An aspartate, set on a helix between a glutamate and another aspartate, marks the site on this target, a DUF2507 domain-containing protein from Marinococcus. The binder is a 121-residue nanobody.

Target sequence: MKKVVMEMEEETNKSTAFGYELLRKNVLPDILGSDEHAILYWAGKQLARRYPCSSPAEVADFFRDAGWGEIEWKKERKKDAIAELSYYAKEAPYTKALEGGFLAEQWSQMKNTYAETYIEEKQKSITMHIKWE

Starting nanobody: QVQLVESGGALVQPGGSLRLSCAASGFTYRPYYMRWYRQAPGKEREWVAGINGFSGSASYEDSVEGRFTISRDDARNTVYLQMNSLKPEDTAVYYCAALARVSYFDYEEYWGQGTQVTVSS

This is the structural model for those sequences.
Amino acid sequence: MKKVVMEMEEETNKSTAFGYELLRKNVLPDILGSDEHAILYWAGKQLARRYPCSSPAEVADFFRDAGWGEIEWKKERKKDAIAELSYYAKEAPYTKALEGGFLAEQWSQMKNTYAETYIEEKQKSITMHIKWE
Amino acid sequence: QVQLVESGGALVQPGGSLRLSCAASGFTYRPYYMRWYRQAPGKEREWVAGINGFSGSASYEDSVEGRFTISRDDARNTVYLQMNSLKPEDTAVYYCAALARVSYFDYEEYWGQGTQVTVSS
Repeated sequence: MKKVVMEMEEETNKSTAFGYELLRKNVLPDILGSDEHAILYWAGKQLARRYPCSSPAEVADFFRDAGWGEIEWKKERKKDAIAELSYYAKEAPYTKALEGGFLAEQWSQMKNTYAETYIEEKQKSITMHIKWE
Repeated sequence: QVQLVESGGALVQPGGSLRLSCAASGFTYRPYYMRWYRQAPGKEREWVAGINGFSGSASYEDSVEGRFTISRDDARNTVYLQMNSLKPEDTAVYYCAALARVSYFDYEEYWGQGTQVTVSS
């Protein structure tokens, strides 16, 4: 049972990766228009409520599972954390607001306070600055 | 229907080892995460270790990393916490928890009853 399900999921992952790209790159921007960033940021917070993480390591693991990229954590400071997310620019051009909202809500939950994520995009990397009070 | 049952808690001397088990049953879907928490007397419950139910990726709280190992046996639907080099500070009730899908869109966290670990000379 579990082995067969895992093998079927591996075989379908290539086609679902393309479907996910279509959704993020074309469908959502067309539907949401100028509201895309704000709506996806809010939706990311809803996802974090459904998938609460207990540590930064679990968050990075979720990013890998979701196809959101590989996180490198910088040392957490008193009121902020920095996630560096590397990816190739060829597949970059959709907003990372969904990921940002997810991070904001995860830190809001872990720190029991208000948190927000600020996103800085460069040619070969994305830096996500999570700040809380 | 869903059950998590911990076992293996005992009294051990400092430097000793224990293996905790968490037997899971009644889940329709494989839990996305299985976790160990602990609660010492007078303290809040704290996360200790977690394992991804699909990838098998494991992570640990800083004070136990290198001493504790979380693992799972899918055939037995059981998650283990191997605890080595135990210290008096590890004394606590240890809880197993699972984050699992309850419907197409919803997840819940389920908890076991806990097992007592006491590290004392």

That aspartate is target Asp61, and its acidic neighbours are Glu58 and Asp65. Nothing is measured in a lab here: the structures and the effect of each edit are computed. Numbering is sequential along each chain. Every edit is made in the nanobody, on the best design so far, called the parent sequence.

Problem: Binder Tyr33, in CDR1, lies against target Glu58 and Asp61 and hydrogen-bonds to the latter. Is the Y33R mutant predicted to be worse at binding than the parent sequence?

Solution: No, it is predicted to be better, and Y33R is kept. Arg33 still lies against both residues, but now forms a salt bridge with Asp61 and a hydrogen bond to the Glu58 backbone. A positive charge probably suits this acidic helix.

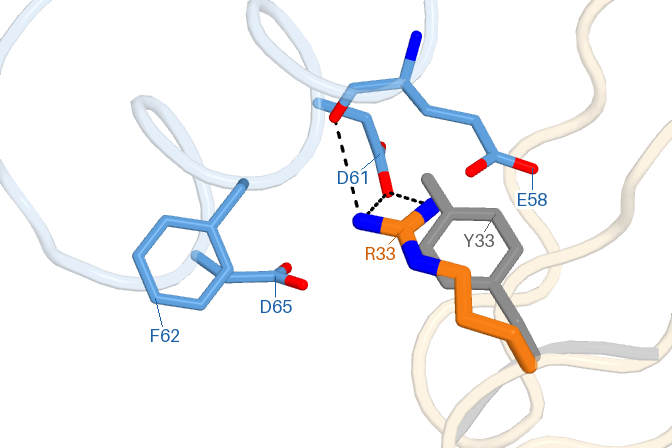
Y33R beside target Glu58, Asp61, Phe62 and Asp65, with the old side chain gray, the new one orange and target residues blue. In every panel, a dashed line is a polar contact in that particular model; a bond that most other predictions lack is treated as absent in the text.

Problem: Binder Tyr29, in CDR1, has no lasting contact with the target. Would the Y29T mutant bind less well than the parent sequence?

Solution: Yes, far less well by prediction, so Tyr29 stays. The mutant cannot be placed reliably on the target. Contacts do not explain this; the ring may support the shape of CDR1.

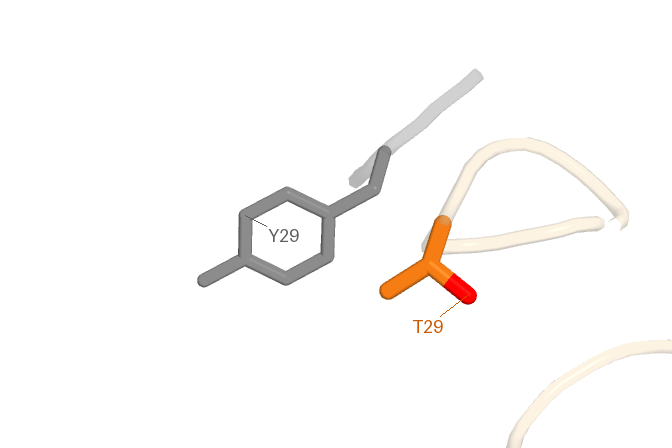
Y29T, with no target residue near enough to draw.

Problem: Binder Ser57, in CDR2, hydrogen-bonds to target Asp61. Binder Tyr107, in CDR3, rests on target Arg50 and Tyr51 and hydrogen-bonds to Tyr51. Would the S57R/Y107L mutant outcompete the parent sequence for the target?

Solution: Yes, it is expected to, and both edits carry forward. Arg57 forms salt bridges with target Asp61 and Asp65 and hydrogen-bonds to the Asp61 backbone, though it also lies against the like-charged target Arg64. Leu107 keeps the packing against Tyr51. The new charge pairs plausibly outweigh the repulsion, but neither edit can be credited separately.

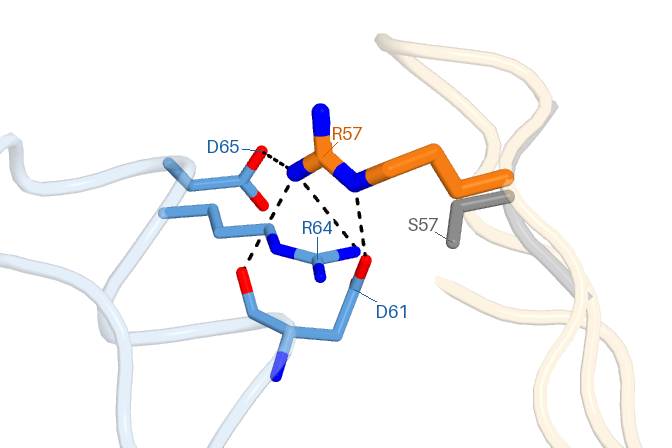
S57R with target Asp61, Arg64 and Asp65.

Problem: Binder Arg33 pairs with target Asp61, leans on Glu58 and bonds to its backbone. Binder Ser55, in CDR2, only grazes target Asp61 and Asp65. Does the R33K/S55H mutant bind less or more avidly than the parent sequence?

Solution: Far less avidly, as modelled, and both edits are dropped. Lys33 keeps the salt bridge but lets go of Glu58, while His55 touches Asp65 and hydrogen-bonds to it. Binder Ser59 gains a hydrogen bond to the target, but binder Tyr32, Arg35 and Asn52 all give up hydrogen bonding. Lysine may miss arginine's reach, or histidine may crowd its neighbours.

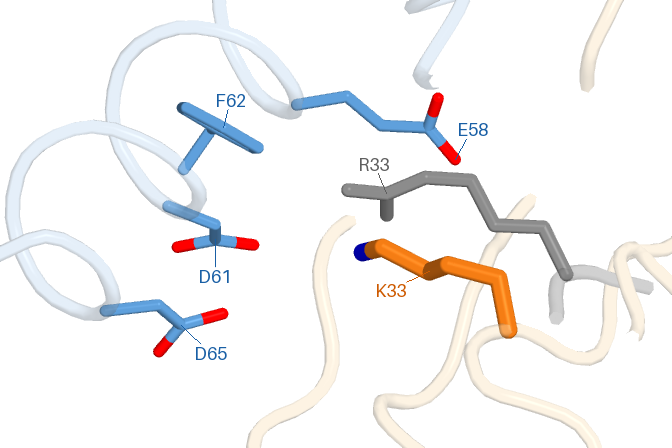
R33K with target Glu58, Asp61, Phe62 and Asp65.

Problem: Binder Ser59, in CDR2, touches target Ala57. Could S59M boost the nanobody's avidity for the target?

Solution: Yes, predicted binding rises, and S59M joins the parent sequence. Met59 stretches across target Ala57, Glu58 and Asp61. Binder Tyr32 also settles against target Phe62, and binder Asn52 against Asp61. The long, flexible side chain probably covers helix surface that serine cannot reach.

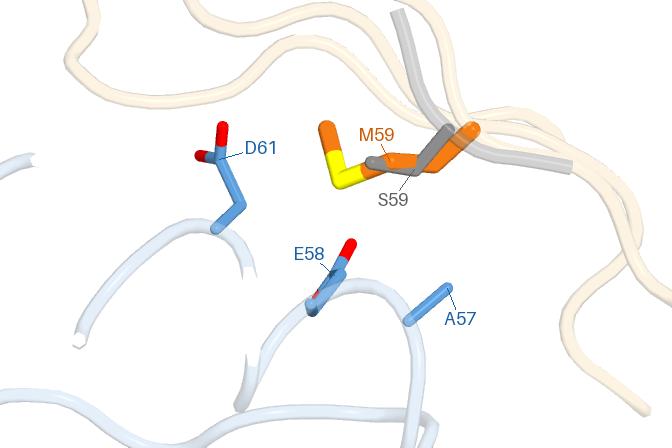
S59M with target Ala57, Glu58 and Asp61.

Problem: Binder Ser55 just brushes target Asp61, and binder Asp106, in CDR3, forms a salt bridge with target Arg50. Is the S55Y/D106E mutant worse at binding than the parent sequence?

Solution: Yes, it is computed to be far worse, and neither edit is kept. No dependable complex emerges. Tyrosine may be too bulky so near the helix, which would fit the loss with histidine there, but both came with another edit. The longer glutamate could also misalign the salt bridge.

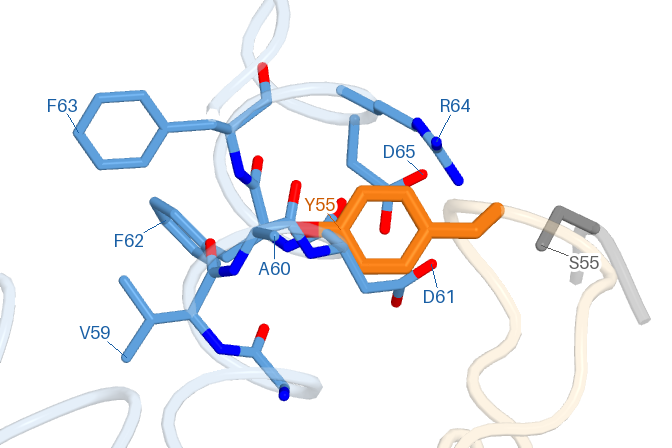
S55Y laid onto the parent's pose, with target residues Glu58 through Asp65.

Problem: Binder Asn52, in CDR2, touches target Asp61 and hydrogen-bonds to it and to Asp65. Binder Arg57 forms salt bridges with the same aspartates. Would the N52L/R57S mutant bind less well than the parent sequence?

Solution: Yes, it is expected to bind far less well, and the parent sequence stands. The mutant's placement is uncertain. Leucine's side chain cannot hydrogen-bond and serine has no charge, so either edit could loosen the hold on the aspartates.

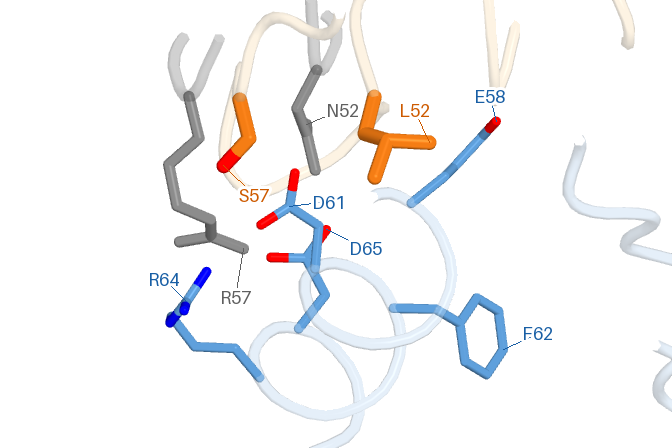
N52L/R57S with target Glu58, Asp61, Phe62, Arg64 and Asp65.

Problem: N52D/R57S also replaces binder Asn52 and Arg57, the partners of target Asp61 and Asp65. Would this mutant outcompete the parent sequence?

Solution: No, it is predicted to lose by a wide margin and is set aside. It finds no trustworthy position on the target. Aspartate has asparagine's shape but brings negative charge to an acidic patch, just as the nearby positive charge is removed. Repulsion is plausible, although each edit's share is unknown.

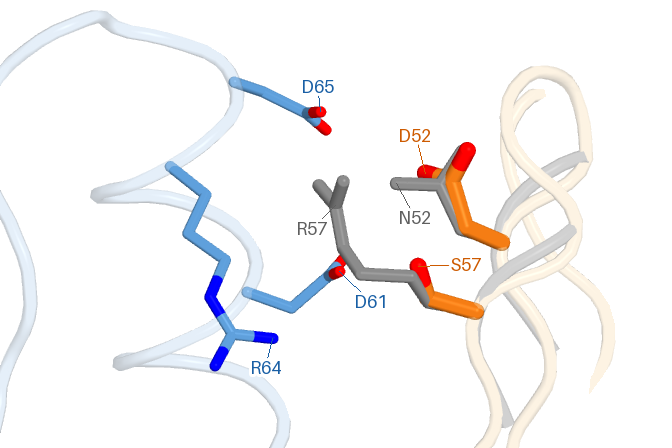
N52D/R57S laid onto the parent's pose, with target Asp61, Arg64 and Asp65.

Problem: Binder Arg33 lies along target Glu58 and Asp61, bonding to the backbone of the first and pairing with the charge of the second. Does the R33G mutant bind less or more avidly than the parent sequence?

Solution: Far less avidly, by prediction, so Arg33 remains. Gly33 makes no persistent contact, and binder Tyr32 loses its hydrogen bond to target Asp65. Gains elsewhere, such as binder Phe105 meeting target Arg50, apparently cannot replace arginine's charge and packing.

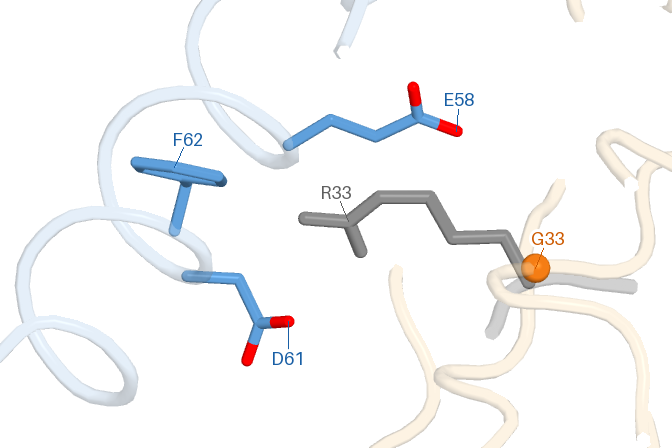
R33G with target Glu58, Asp61 and Phe62.

Problem: Binder Tyr32, in CDR1, sits against target Tyr51 and Phe62 and hydrogen-bonds to Asp65. Could Y32H boost avidity for the target?

Solution: No, it reduces modelled binding, and Tyr32 is retained. His32 touches Tyr51 and hydrogen-bonds to it, but no longer engages Phe62 or Asp65. The smaller ring seems too short to link the aromatic patch with the acidic one.

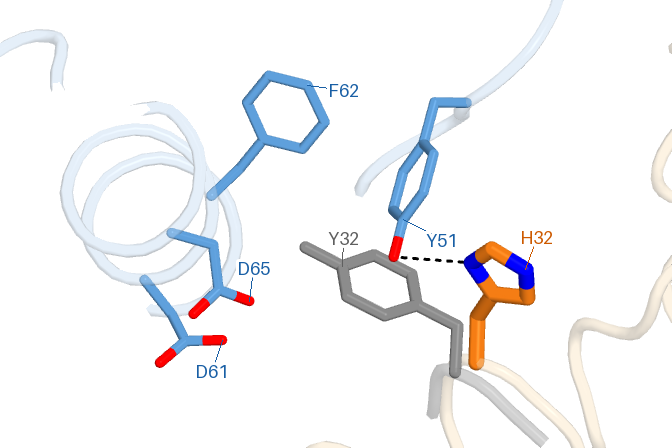
Y32H with target Tyr51, Asp61, Phe62 and Asp65.

Problem: Binder Asn52 hydrogen-bonds to target Asp61 and Asp65. With binder Arg57 left in place, is the N52L mutant worse at binding than the parent sequence?

Solution: Yes, predicted binding is far worse, and the edit is discarded. No reliable arrangement appears, so N52L is damaging even without R57S. Leucine is close to asparagine in size, which suggests that the carboxylates need the amide's hydrogen bonds.

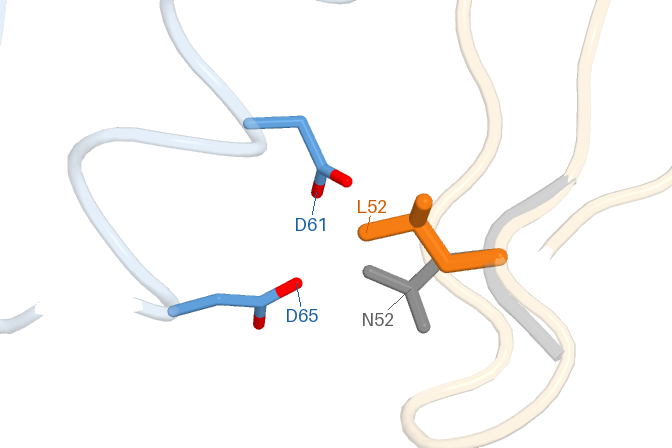
N52L laid onto the parent's pose, with target Asp61 and Asp65.

Problem: Binder Arg35, in CDR1, forms a salt bridge with target Glu58 and hydrogen-bonds to the backbone of target Pro52. Would the R35Q mutant bind less well than the parent sequence?

Solution: Yes, far less well as computed, and Arg35 stays. Gln35 offers only a hydrogen bond to Glu58. Binder Arg33 switches to the Pro52 backbone, abandoning Asp61 and its bond to the Glu58 backbone. The cost probably includes both the lost charge and this displaced neighbour.

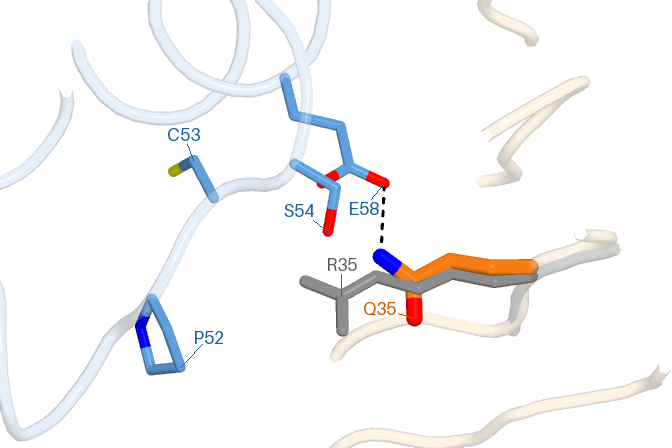
R35Q with target Pro52, Cys53, Ser54 and Glu58.

Problem: Binder Phe105, in CDR3, hydrogen-bonds through its own backbone to target Arg50. Would the F105W mutant outcompete the parent sequence?

Solution: Plausibly not; they look evenly matched in prediction, and Phe105 is kept. Trp105 only skims Arg50. This contact seems to contribute little, and the larger ring finds nothing new to hold.

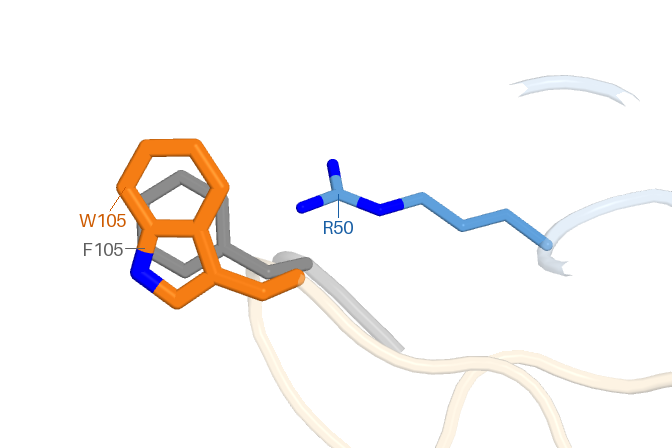
F105W with target Arg50.

Problem: Binder Asn52 nestles against target Asp61, bonding to it and to Asp65. Does the N52Y mutant bind less or more avidly than the parent sequence?

Solution: It is modelled to bind far less avidly, so Asn52 remains. No convincing complex forms. Tyrosine can donate a hydrogen bond, but its ring probably does not fit. Together with the leucine and aspartate mutants, this suggests a need for a small, neutral donor.

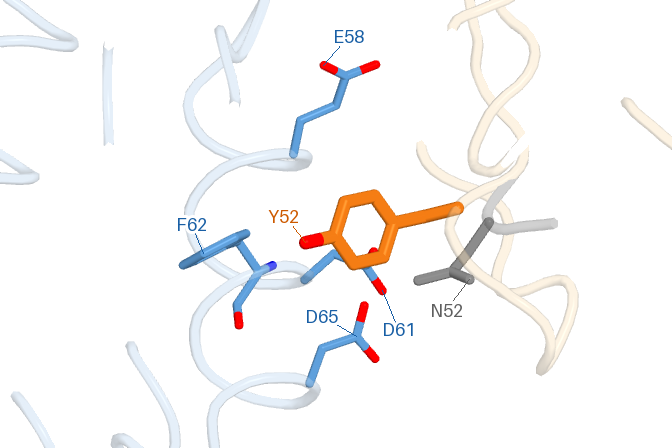
N52Y laid onto the parent's pose, with target Glu58, Asp61, Phe62 and Asp65.

Problem: Binder Tyr32 contacts target Tyr51, Phe62 and Asp65, and binder Leu107 also rests on Tyr51. Could Y32R/L107I boost avidity for the target?

Solution: No, binding is expected to fall, and neither edit is adopted. Arg32 keeps Tyr51 and forms a salt bridge with Asp65, but loses Phe62. Ile107 touches target Arg50 and Tyr51, while binder Tyr37 loses its packing against target Ser54. Losing Phe62 may matter, as with Y32H, though L107I could share the blame.

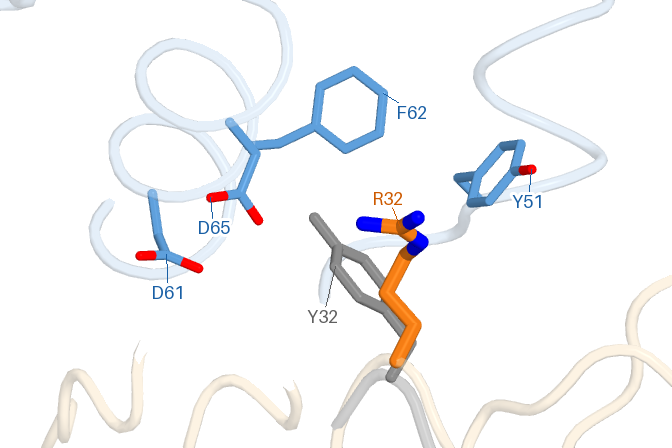
Y32R with target Tyr51, Asp61, Phe62 and Asp65.

The best design overall is Y33R/S57R/S59M/Y107L. It has a confidently modelled interface and is predicted to bind far better than the starting nanobody.

Final sequence: QVQLVESGGALVQPGGSLRLSCAASGFTYRPYRMRWYRQAPGKEREWVAGINGFSGRAMYEDSVEGRFTISRDDARNTVYLQMNSLKPEDTAVYYCAALARVSYFDLEEYWGQGTQVTVSS

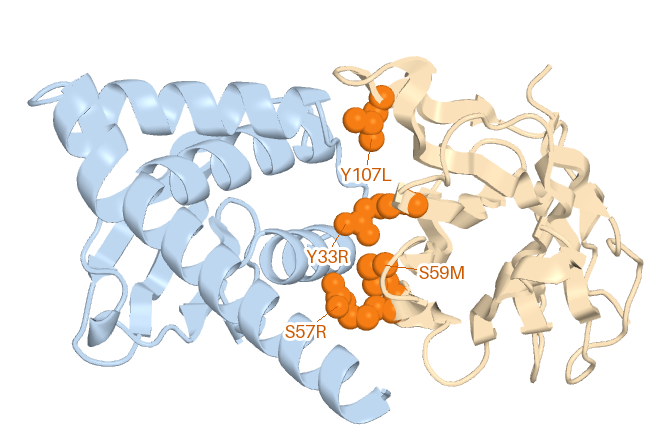
The whole final complex, with the target pale blue, the binder pale orange and the side chains that differ from the start as orange spheres.

The predictions favor a binder that meets the target's acidic helix with well-placed positive charges and hydrogen-bond donors. Arginines at binder positions 33, 35 and 57 pair with target Glu58, Asp61 and Asp65, and a compact asparagine at binder position 52 bonds to both aspartates. They also favor methionine over serine at binder position 59, to cover the helix, and tyrosine at 32, to span target Tyr51, Phe62 and Asp65.

Around this core, binder Leu99 and Leu107 cover target Pro52 and Tyr51, binder Asp106 pairs with target Arg50, and the nanobody's framework Tyr37 and Trp47 meet target Ser54, though none is tested alone. Binder position 105 accepts either phenylalanine or tryptophan. Within the binder, the predictions argue against shortening Arg33 or Arg35, putting a greasy, bulky or probably acidic side chain at 52, swapping Tyr32 for histidine or Tyr29 for threonine and, less certainly, placing a ring at 55.